Mutations in a small binder for a C-type lysozyme inhibitor domain

Target, C-type lysozyme inhibitor domain-containing protein from Sphingomonadales (possibly one domain of a longer chain): MLVTLAVLSLPTACKPPVSDDDSSRGSAVSSRLAASTPMNSPDSDGAIWSVGESEARIIYGQPGSSPYLALACEGEGPDAHIRITRYAPADEGAGALLALVGNSHAARIPVDSTWNGRAWIWEGTISAHAPNLEVITGQREATATVPGAGEITLNPSHAPAQLISDCRGEASLLAQ
Starting binder, a minibinder of 64 residues: GYKLYEFEVEFTDSKNKKRLYLTIQIKAKNIDDAVEKFDKVIEEIIKKENFDEEGYIARYRRIA

Folding the sequences together gives this model.
């Protein structure tokens, strides 16, 4: 006579751990490169570009809140450049690469910790004529990342392309 | 003249939940020249290790 009760039940633990910060680029939780004051990816849903202090400056973020990112045109002609500011904590004396990715392009812009009158934040420049600026002039979303501040999603907009084109001194048919 | 730049790089592949940390020293005239050279080194590492081109962050400093 054989025993018919040889059913082994397997454990049903098929729930893997889920963390939106676990492996994200620039994640504050597990990055070795994080700043002393790390932050999570900002919420980009509803974020927009707005004109800043002048027509030569645009600011990206939630309306009525502190900005995430800024672009400013400085200089003229061959020396024209785009100043890029990431409003995130940057340890004094630190340097990083600000990564822009999108539109089948990537650009990594050297940024340094810069005092803005209130905090140390990331800021750097790139030639307005750099071909890798096409990363943010296209019609698709892009991302911006610095160590320890998560990832910004840059919602599609014409504002960066307009700023860059004007900074390059490119004529507009409407500016006659 | 030439300066010595150190890049600390962290590759992240969120699909496979893996990371690679490494340090690269680049001799260059300035930070823009350093970044250009660094990008070429990184391209070879991405190809060899099969990382996502978009999946890394970096810090830098001038050390000489």
């Amino acid at each position: 006579m054989l025993v018919t009760l040889a059913v082994l039940s397997l454990p049903t633990a098929c729930k893997p751990p889920v963390s939106d910060d676990d492996s994200s680029r620039g994640s504050a939780v597990s990055s070795r490169l994080a700043a002393s004051t790390p932050m999570n990816s900002p919420d980009s849903d509803g974020a927009i570009w707005s004109v800043g202090e002048s027509e030569a400056r645009i600011i990206y973020g939630q309306p009525g809140s502190s900005p995430y990112l800024a672009l400013a045109c400085e200089g003229e002609g061959p020396d024209a450049h785009i100043r890029i500011t990431r409003y995130a904590p940057a340890d004094e004396g630190a340097g990083a690469l600000l990564a822009l990715v999108g539109n089948s392009h990537a650009a990594r812009i050297p940024v340094d910790s810069t005092w803005n009158g209130r905090a140390w934040i990331w800021e750097g420049t790139i030639s307005a004529h750099a071909p890798n600026l096409e990363v943010i002039t296209g019609q698709r979303e892009a991302t911006a990342t610095v160590p320890g501040a998560g990832e910004i999603t840059l919602n599609p907009s014409h504002a960066p392309a307009q700023l860059i084109s004007d900074c390059r001194g490119e004529a507009s048919l409407l500016a006659q | 003249g030439y300066k010595l730049y150190e890049f600390e790089v962290e590759f992240t592949d969120s699909k496979n939940k893996k990371r690679l940390y490494l340090t690269i020293q680049i001799k260059a005239k300035n930070i823009d020249d350093a970044v250009e050279k660094f990008d070429k080194v990184i391209e070879e590492i991405i190809k060899k290790e099969n990382f996502d081109e978009e999946g890394y962050i970096a810090r830098y400093r001038r050390i000489a």

The structures and the binding effects described here were all computed; none was measured. Proteins of the target's family block lysozyme, an enzyme that cuts bacterial cell walls. The modelled site on the target combines strand residues (Gly95 to Leu97, Val101, Arg108, Pro110 to Asp112, Thr125) with loop residues (Ser30 to Leu33, Pro147). The starting binder meets it with three strands, a helix and a loop. Its Tyr60 and Ala58 pair backbone to backbone with the target's Gly95 and Leu97, while helix residues Ile31 and Val35 rest on the target's Pro110. Each variant is compared with the reference, the best design so far, which at first is the starting binder.

Q: Glu8, on the binder's first strand, only grazes the target's Leu33, and Thr23, on the second, has no steady contact. Sorry for my English, but I want to ask: after the p.Glu8Val and p.Thr23Ile mutations, is the binding to the target going down?
A: Yes, it is predicted to go down, and the reference stays. Val8 now packs on the target's Arg32 and Leu33, and Ile23 on its Val29. But the pose shifts, and the binder's Glu10 loses its hydrogen bonds to Ser31 and to the backbone of Arg32. Probably the new greasy contacts do not repay those polar ones.

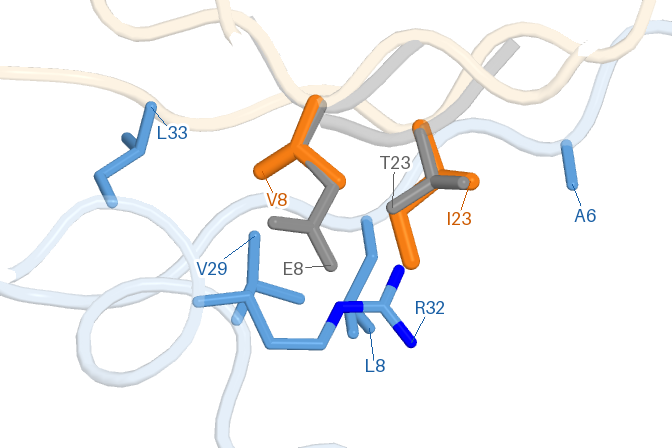
Close-up of p.Glu8Val and p.Thr23Ile, old side chains gray, new ones orange, and target residues blue, including Val29, Arg32 and Leu33. Dashes in these pictures mark polar contacts in a single prediction; the text follows the consensus of the predictions, so the two can differ.

Q: Glu53, in a loop, lies near the target's Arg108. Ala58 pairs with Leu97 and packs on it. Tyr60 pairs with Gly95, packs on Gly95 and Ala96, and hydrogen-bonds to Asp112. How would you characterise the impact of p.Glu53Tyr, p.Ala58Leu and p.Tyr60Phe on the bound state?
A: The bound state is predicted to be strongly destabilised, so the reference is kept. The model gives no dependable pose, so new contacts cannot be read. Phenylalanine lacks tyrosine's hydroxyl, which may cost the bond to Asp112, but the three mutations cannot be separated.

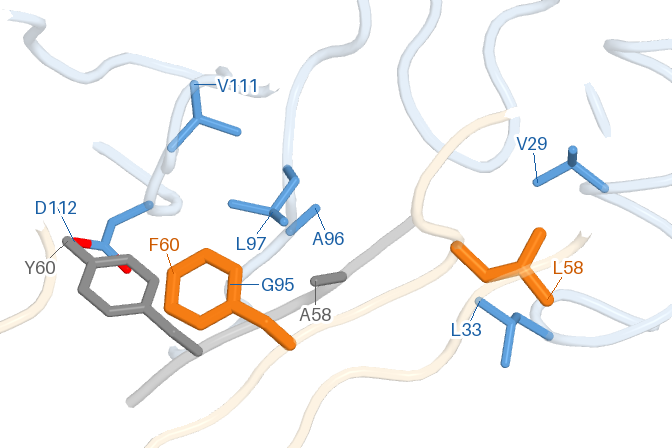
Close-up of p.Ala58Leu and p.Tyr60Phe, with target residues including Gly95, Leu97 and Asp112.

Q: Glu8 grazes the target's Leu33, Lys17 grazes its Pro17, and Tyr21, on the second strand, packs on its Arg32 and Leu33. Would you expect p.Glu8Ile, p.Lys17Met and p.Tyr21Trp to destabilise the binder–target complex?
A: Yes, the complex is predicted to be destabilised, and the reference does not change. The pose shifts: Trp21 packs on the target's Ser9 instead, while Ile8 and Met17 touch nothing steadily. Binder residues Glu10 and Arg19 also lose hydrogen bonds, to the Arg32 backbone and to Ser30. A larger ring at position 21 seems not to fit the old place.

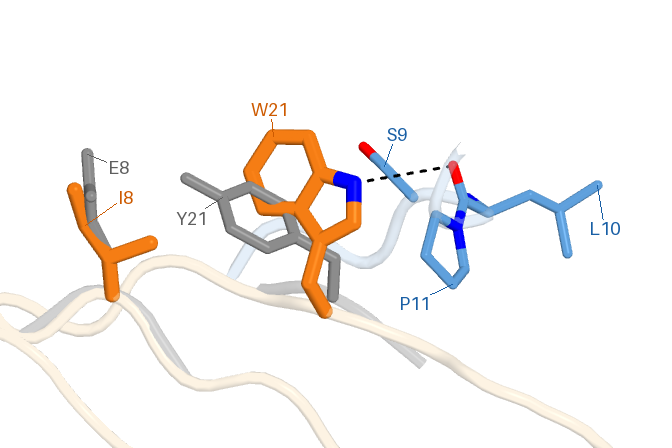
Close-up of p.Glu8Ile and p.Tyr21Trp, the old binder laid onto the new pose, with the target's Ser9, Leu10 and Pro11.

Q: Arg19, on the second strand, hydrogen-bonds to the target's Ser30 and to the backbone of Asp22 and Ser30. Gly55, in a loop, grazes its Arg25. Does the p.Arg19His, p.Gly55Leu variant lose affinity for the target?
A: No, affinity is predicted to be about the same, and the reference is retained. Neither His19 nor Leu55 makes a steady contact. Tyr56 loses its hydrogen bond to the target's Arg108, while the backbone of Glu53 gains one there. Arg19's bonds, though numerous, may be worth little.

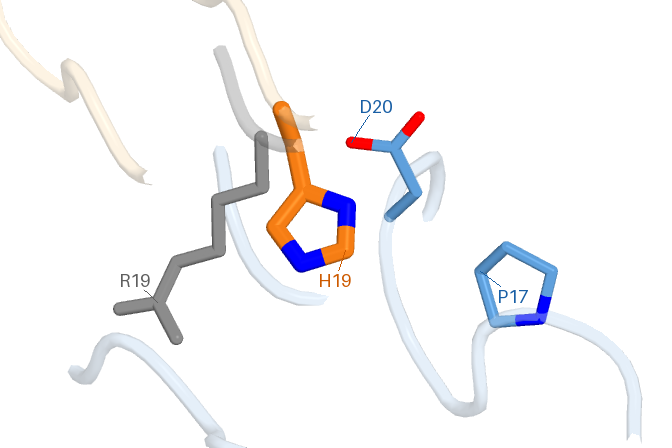
Close-up of p.Arg19His, the old binder laid onto the new pose, with the target's Pro17 and Asp20.

Q: Glu10, on the first strand, hydrogen-bonds to the target's Ser31 and to the backbone of Arg32, and packs on Leu33. Ile31, on the helix, packs on Pro110, and Ala58 pairs with Leu97. Rate p.Glu10His, p.Ile31Lys and p.Ala58Lys: helps, hurts, or neutral?
A: Hurts, and badly, by prediction; the reference stands. No trustworthy pose comes out. Lysine brings a charge to the spot where Ile31 met a nonpolar proline, a plausible cost, but the blame cannot be divided.

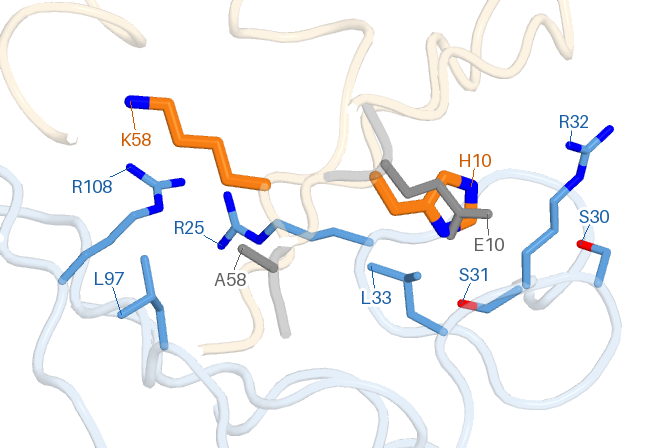
Close-up of p.Glu10His and p.Ala58Lys, laid onto the earlier design's pose, with target residues including Ser31, Arg32 and Leu97.

Q: Val9, on the first strand, lies at the edge of the target's Leu33. Tyr60 pairs with Gly95 and hydrogen-bonds to Asp112. Does p.Val9Ser with p.Tyr60Arg compromise recognition of the target?
A: Yes, recognition is predicted to be severely compromised, and the reference remains. The pose is again too uncertain to read. Arginine could in principle attract the acidic Asp112, but it has no aromatic ring to lay on Gly95 and Ala96, which may matter more.

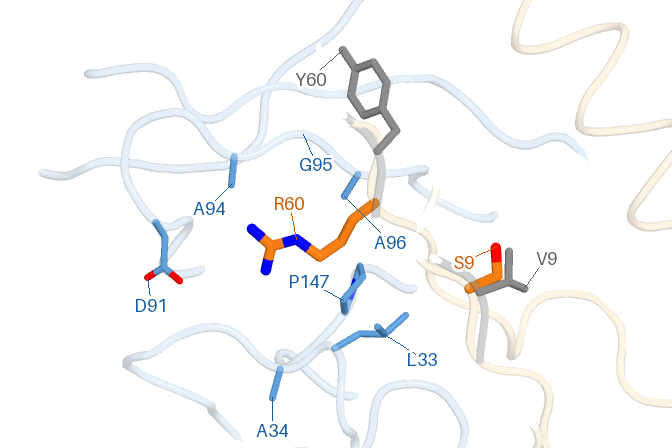
Close-up of p.Val9Ser and p.Tyr60Arg, laid onto the earlier design's pose, with target residues including Leu33, Gly95 and Ala96.

Q: Tyr21 packs on the target's Arg32 and Leu33, and Ile31 on its Pro110. Glu54, in a loop, packs on Val101, and its backbone hydrogen-bonds to Arg25. Sorry for my English, but I want to ask: after the p.Tyr21Ser, p.Ile31Trp and p.Glu54Leu mutations, is the binding to the target going down?
A: Yes, it is predicted to go down a great deal, and the reference is unchanged. The model cannot settle on a pose. Serine is far smaller than tyrosine and probably gives up the packing at position 21; what the other two contribute is unknown.

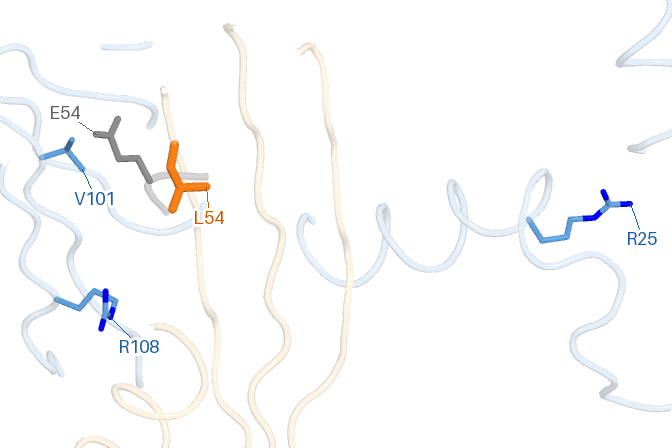
Close-up of p.Glu54Leu, with the target's Arg25, Val101 and Arg108.

Q: Val9 grazes the target's Leu33, and Arg59, on the third strand, packs on its Leu33 and Pro147. How would you characterise the impact of p.Val9Trp and p.Arg59Leu on the bound state?
A: The bound state is predicted to be strongly destabilised, and the reference holds. Trp9 still only grazes Leu33, and Leu59 still packs on Leu33 and Pro147. The pose shifts, however, and Glu10 loses its hydrogen bonds to Ser31 and the Arg32 backbone. Those losses may contribute, but the contacts do not fully explain so large a drop.

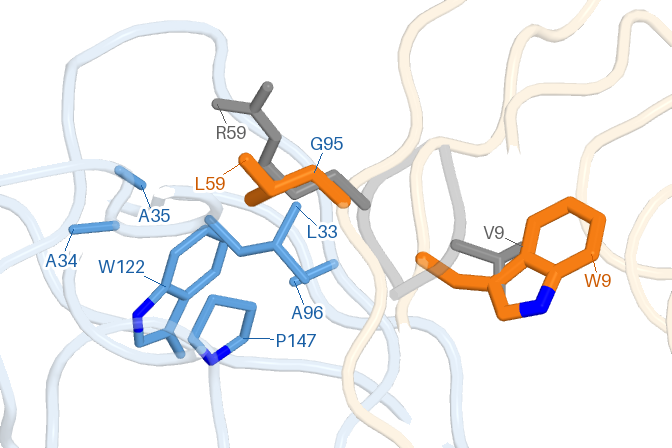
Close-up of p.Val9Trp and p.Arg59Leu, with target residues including Leu33, Trp122 and Pro147.

Q: Val35, on the helix, packs on the target's Pro110, and Ala58 pairs with Leu97. Would you expect p.Val35Phe and p.Ala58Tyr to destabilise the binder–target complex?
A: Yes, the complex is predicted to be much less stable, and the reference is kept. No reliable pose emerges. Both new side chains are much bulkier, so crowding against the target is a reasonable guess, though it cannot be assigned to one position.

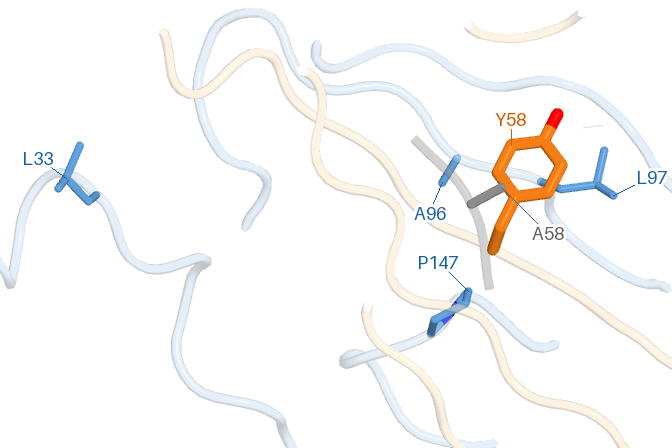
Close-up of p.Ala58Tyr, with the target's Leu33, Ala96, Leu97 and Pro147.

Q: Asp32, on the helix, only grazes the target's Pro110. Val41, further along the helix, has no steady contact. Glu54 packs on Val101, with a backbone hydrogen bond to Arg25. Does the p.Asp32Tyr, p.Val41Ile, p.Glu54Phe variant lose affinity for the target?
A: No, it is predicted to gain affinity, and all three mutations pass into the new reference. Tyr32 packs on the target's Pro110 and Thr125 and hydrogen-bonds to Thr125's side chain and backbone. Ile41 packs on Met1 and Val3, while Phe54 has no steady contact. Tyrosine offers both a ring and a hydroxyl, so it probably accounts for part of the gain, though no variant isolates it.

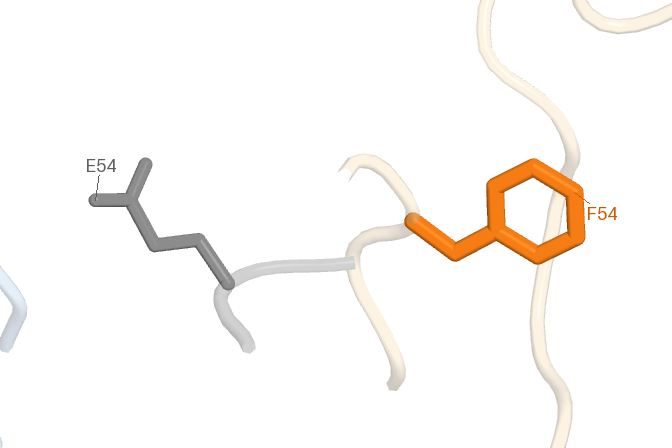
Close-up of p.Glu54Phe, the old binder laid onto the new pose, with no target residue near enough to be drawn.

Q: In this new reference, Tyr32 holds the target's Pro110 and Thr125, and Ile45, on the same helix, packs on its Leu5. Rate p.Tyr32Gln and p.Ile45Glu: helps, hurts, or neutral?
A: Hurts, by a large predicted margin, so the reference stays. Gln32 makes no steady contact and Glu45 only grazes Leu5. The pose shifts, and Glu10 loses Ser31. Glutamine has no ring to pack on Pro110, and glutamate sets a charge beside a leucine; either could be to blame.

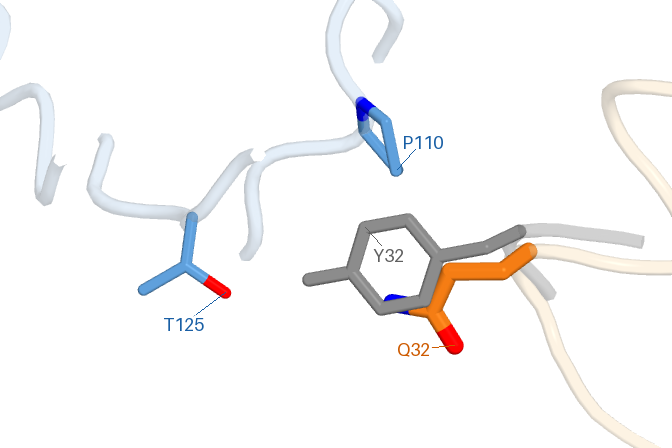
Close-up of p.Tyr32Gln, with the target's Pro110 and Thr125.

Q: Arg19 now packs on the target's Ser30 and Ser31 and hydrogen-bonds to the Ser30 backbone, while its neighbour Leu20 packs on the target's Leu10. Does p.Arg19Ile with p.Leu20Trp compromise recognition of the target?
A: No, recognition is predicted to be about equal, and the reference is not replaced. The pose shifts and neither new residue holds a steady contact. Even binder residues Lys37 and Ile41 lose the target's Met1 and Val3. These contacts at the edge seem to add little.

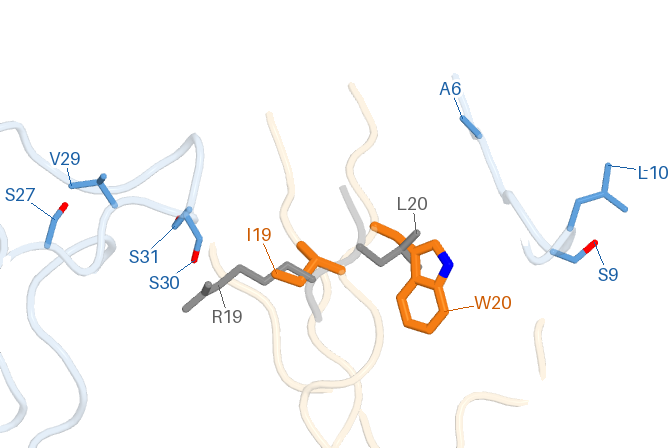
Close-up of p.Arg19Ile and p.Leu20Trp, with target residues including Leu10, Ser30 and Ser31.

Q: Glu10 hydrogen-bonds to the target's Ser31 and packs on Leu33. Lys18, on the second strand, packs on Thr12, and Asn50, in a loop, has no steady contact. Sorry for my English, but I want to ask: after the p.Glu10Phe, p.Lys18Arg and p.Asn50Gly mutations, is the binding to the target going down?
A: Yes, it is predicted to go down, and the reference survives. None of the three new residues touches the target steadily, and Tyr21 loses Arg32. Phenylalanine's side chain cannot replace glutamate's hydrogen bond to Ser31, which may be part of the cost.

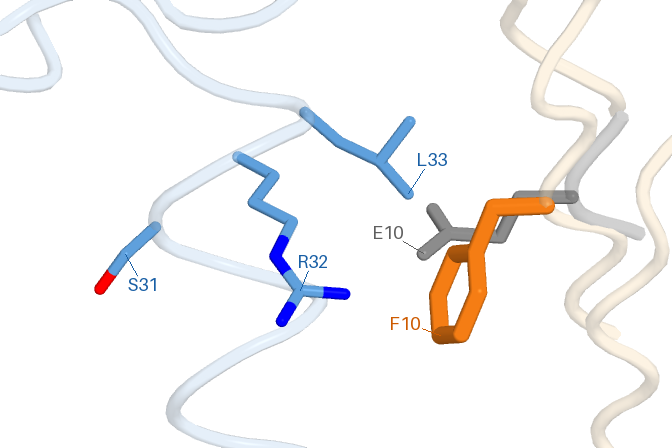
Close-up of p.Glu10Phe, with the target's Ser31, Arg32 and Leu33.

Q: Tyr56, in a loop, packs on the target's Arg108 and hydrogen-bonds to it. Ile57, beginning the third strand, packs on Leu33 and Pro147. How would you characterise the impact of p.Tyr56Glu and p.Ile57Leu on the bound state?
A: The bound state is predicted to be stabilised, and both mutations join the reference. Glu56 forms a salt bridge with Arg108, and so does the binder's Asp39, while Val35 and Phe38 now pack on that arginine. Leu57 keeps only Pro147. Opposite charges meeting at Arg108 are the likely reason, although the two mutations were not tested apart.

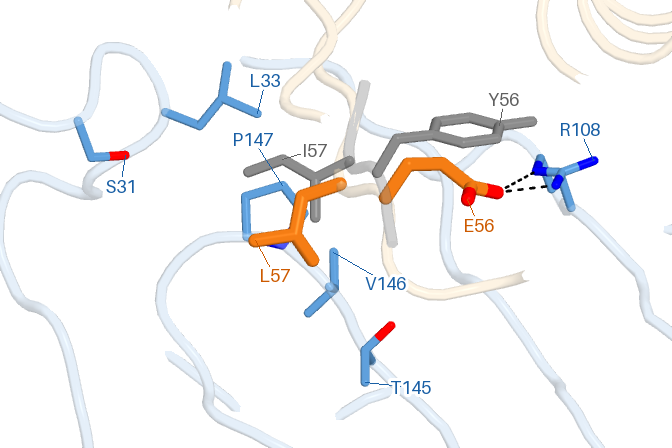
Close-up of p.Tyr56Glu and p.Ile57Leu, with target residues including Leu33, Arg108 and Pro147.

Q: In the updated reference, Val9 grazes the target's Leu33, and neither Thr23 nor Lys27, both on the second strand, has a steady contact. Would you expect p.Val9Thr, p.Thr23Ile and p.Lys27Leu to destabilise the binder–target complex?
A: Yes, the complex is predicted to be destabilised, and the reference remains as it was. Leu27 pairs with the target's Leu2 and packs on it, Ile23 grazes Ala6, and Thr9 still grazes Leu33. Yet Glu56 loses its salt bridge with Arg108, which the added contacts perhaps fail to repay.

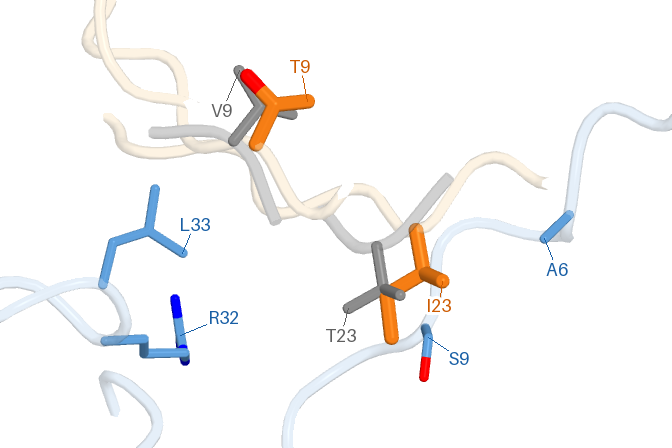
Close-up of p.Val9Thr and p.Thr23Ile, with the target's Ala6, Ser9, Arg32 and Leu33.

Q: Arg19 now only grazes the target's Ser23 and Ser31, and Thr23 of the binder touches nothing steadily. Does the p.Arg19Lys, p.Thr23Ile variant lose affinity for the target?
A: No, affinity is predicted to be nearly unchanged, and the reference carries on. Neither new residue makes a steady contact. Glu10 gains a hydrogen bond to the Arg32 backbone, while Phe38 loses its packing on Arg108. With so little contact at either position beforehand, there was probably little to lose.

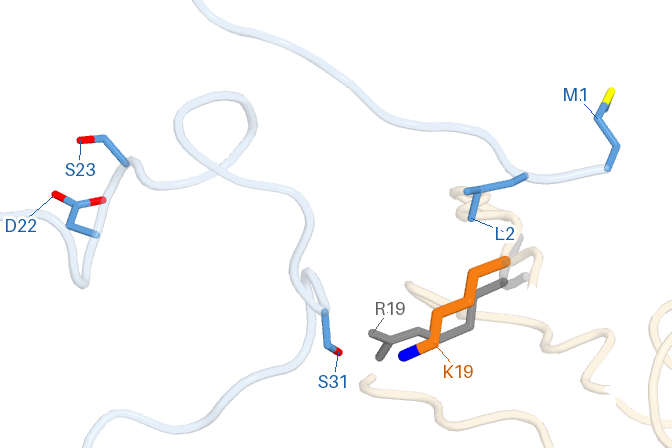
Close-up of p.Arg19Lys, with target residues including Asp22, Ser23 and Ser31.

Q: Phe7, on the first strand, packs on the target's Leu97. Arg59 packs on Leu33 and Pro147 and hydrogen-bonds to the Gly95 backbone. Rate p.Phe7Trp and p.Arg59Asn: helps, hurts, or neutral?
A: Hurts, with a large predicted loss; the reference stays. Trp7 still packs on Leu97, and Asn59 still reaches Leu33 and Pro147 but bonds to the Arg32 backbone instead. The pose shifts, Phe54 loses the target's Ala106 and Tyr60 loses Pro110. Tryptophan's extra bulk may push the binder out of place, but the contacts leave this open.

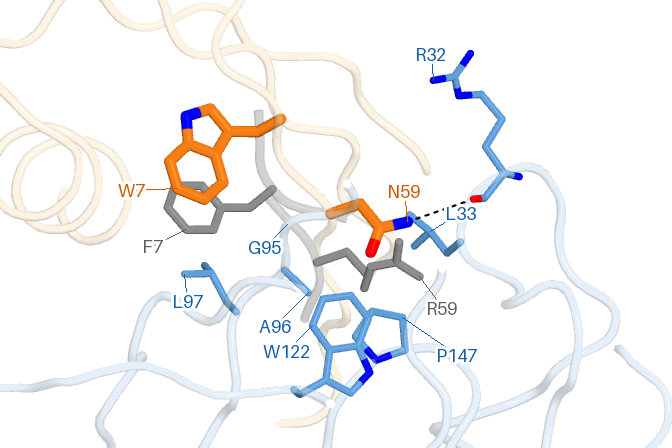
Close-up of p.Phe7Trp and p.Arg59Asn, with target residues including Leu33, Gly95 and Leu97.

Q: Glu8 grazes the target's Leu33, and Leu22, on the second strand, has no steady contact. Tyr60 pairs with Gly95, packs on Gly95, Ala96 and Pro110, and hydrogen-bonds to Asp112. Does p.Glu8Asp with p.Leu22Gln and p.Tyr60His compromise recognition of the target?
A: Yes, recognition is predicted to be severely compromised, and the reference is kept. Asp8 gains a salt bridge with Arg32, and Gln22 touches nothing steadily. His60 keeps its pairing with Gly95 but loses Pro110 and Asp112, bonding to the backbone of Ala96 and Val111 instead. Histidine's smaller ring probably fills this place less well.

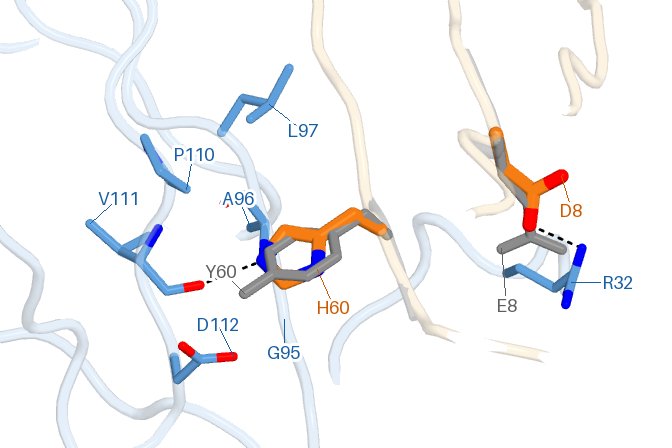
Close-up of p.Glu8Asp and p.Tyr60His, with target residues including Arg32, Gly95, Pro110 and Asp112.

The best design overall is therefore the last reference, which carries p.Asp32Tyr, p.Val41Ile, p.Glu54Phe, p.Tyr56Glu and p.Ile57Leu and is predicted to bind better than the starting binder.
Final binder: GYKLYEFEVEFTDSKNKKRLYLTIQIKAKNIYDAVEKFDKIIEEIIKKENFDEFGELARYRRIA

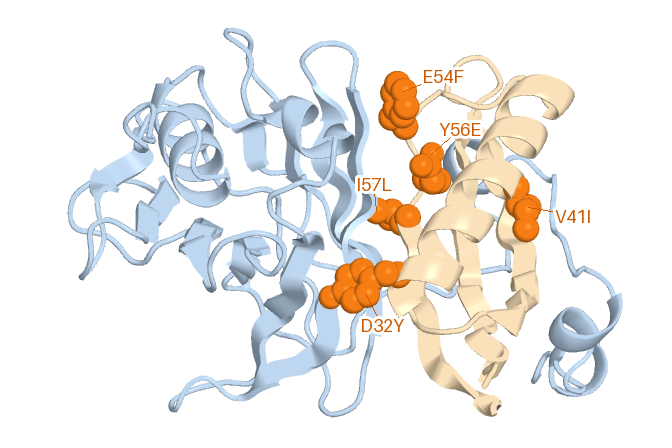
The whole final complex, target pale blue and binder pale orange, with the side chains that differ from the starting binder as orange spheres.

What does this target want from a binder? The predictions favor a third strand that pairs with the target's Gly95 and Leu97. At position 60 they favor tyrosine, which packs there and reaches Asp112: phenylalanine, arginine and histidine all came with large losses. At position 58 they favor small alanine, since leucine, lysine and tyrosine fared just as badly. Arg59 also looks worth keeping. On the helix, nonpolar side chains suit Pro110 and Leu97, and a tyrosine at position 32 suits Pro110 and Thr125. Near Arg108, acidic side chains such as Glu56 and Asp39 are favored. Glu10 is best left alone, as is Tyr21. Position 19 looks tolerant, and isoleucine at position 23 never came with a gain. What to avoid is bulk at position 58, a charge facing Pro110, and new contacts at the edge that shift the pose. These mutations were always made in company, so each lesson about a single position remains an inference.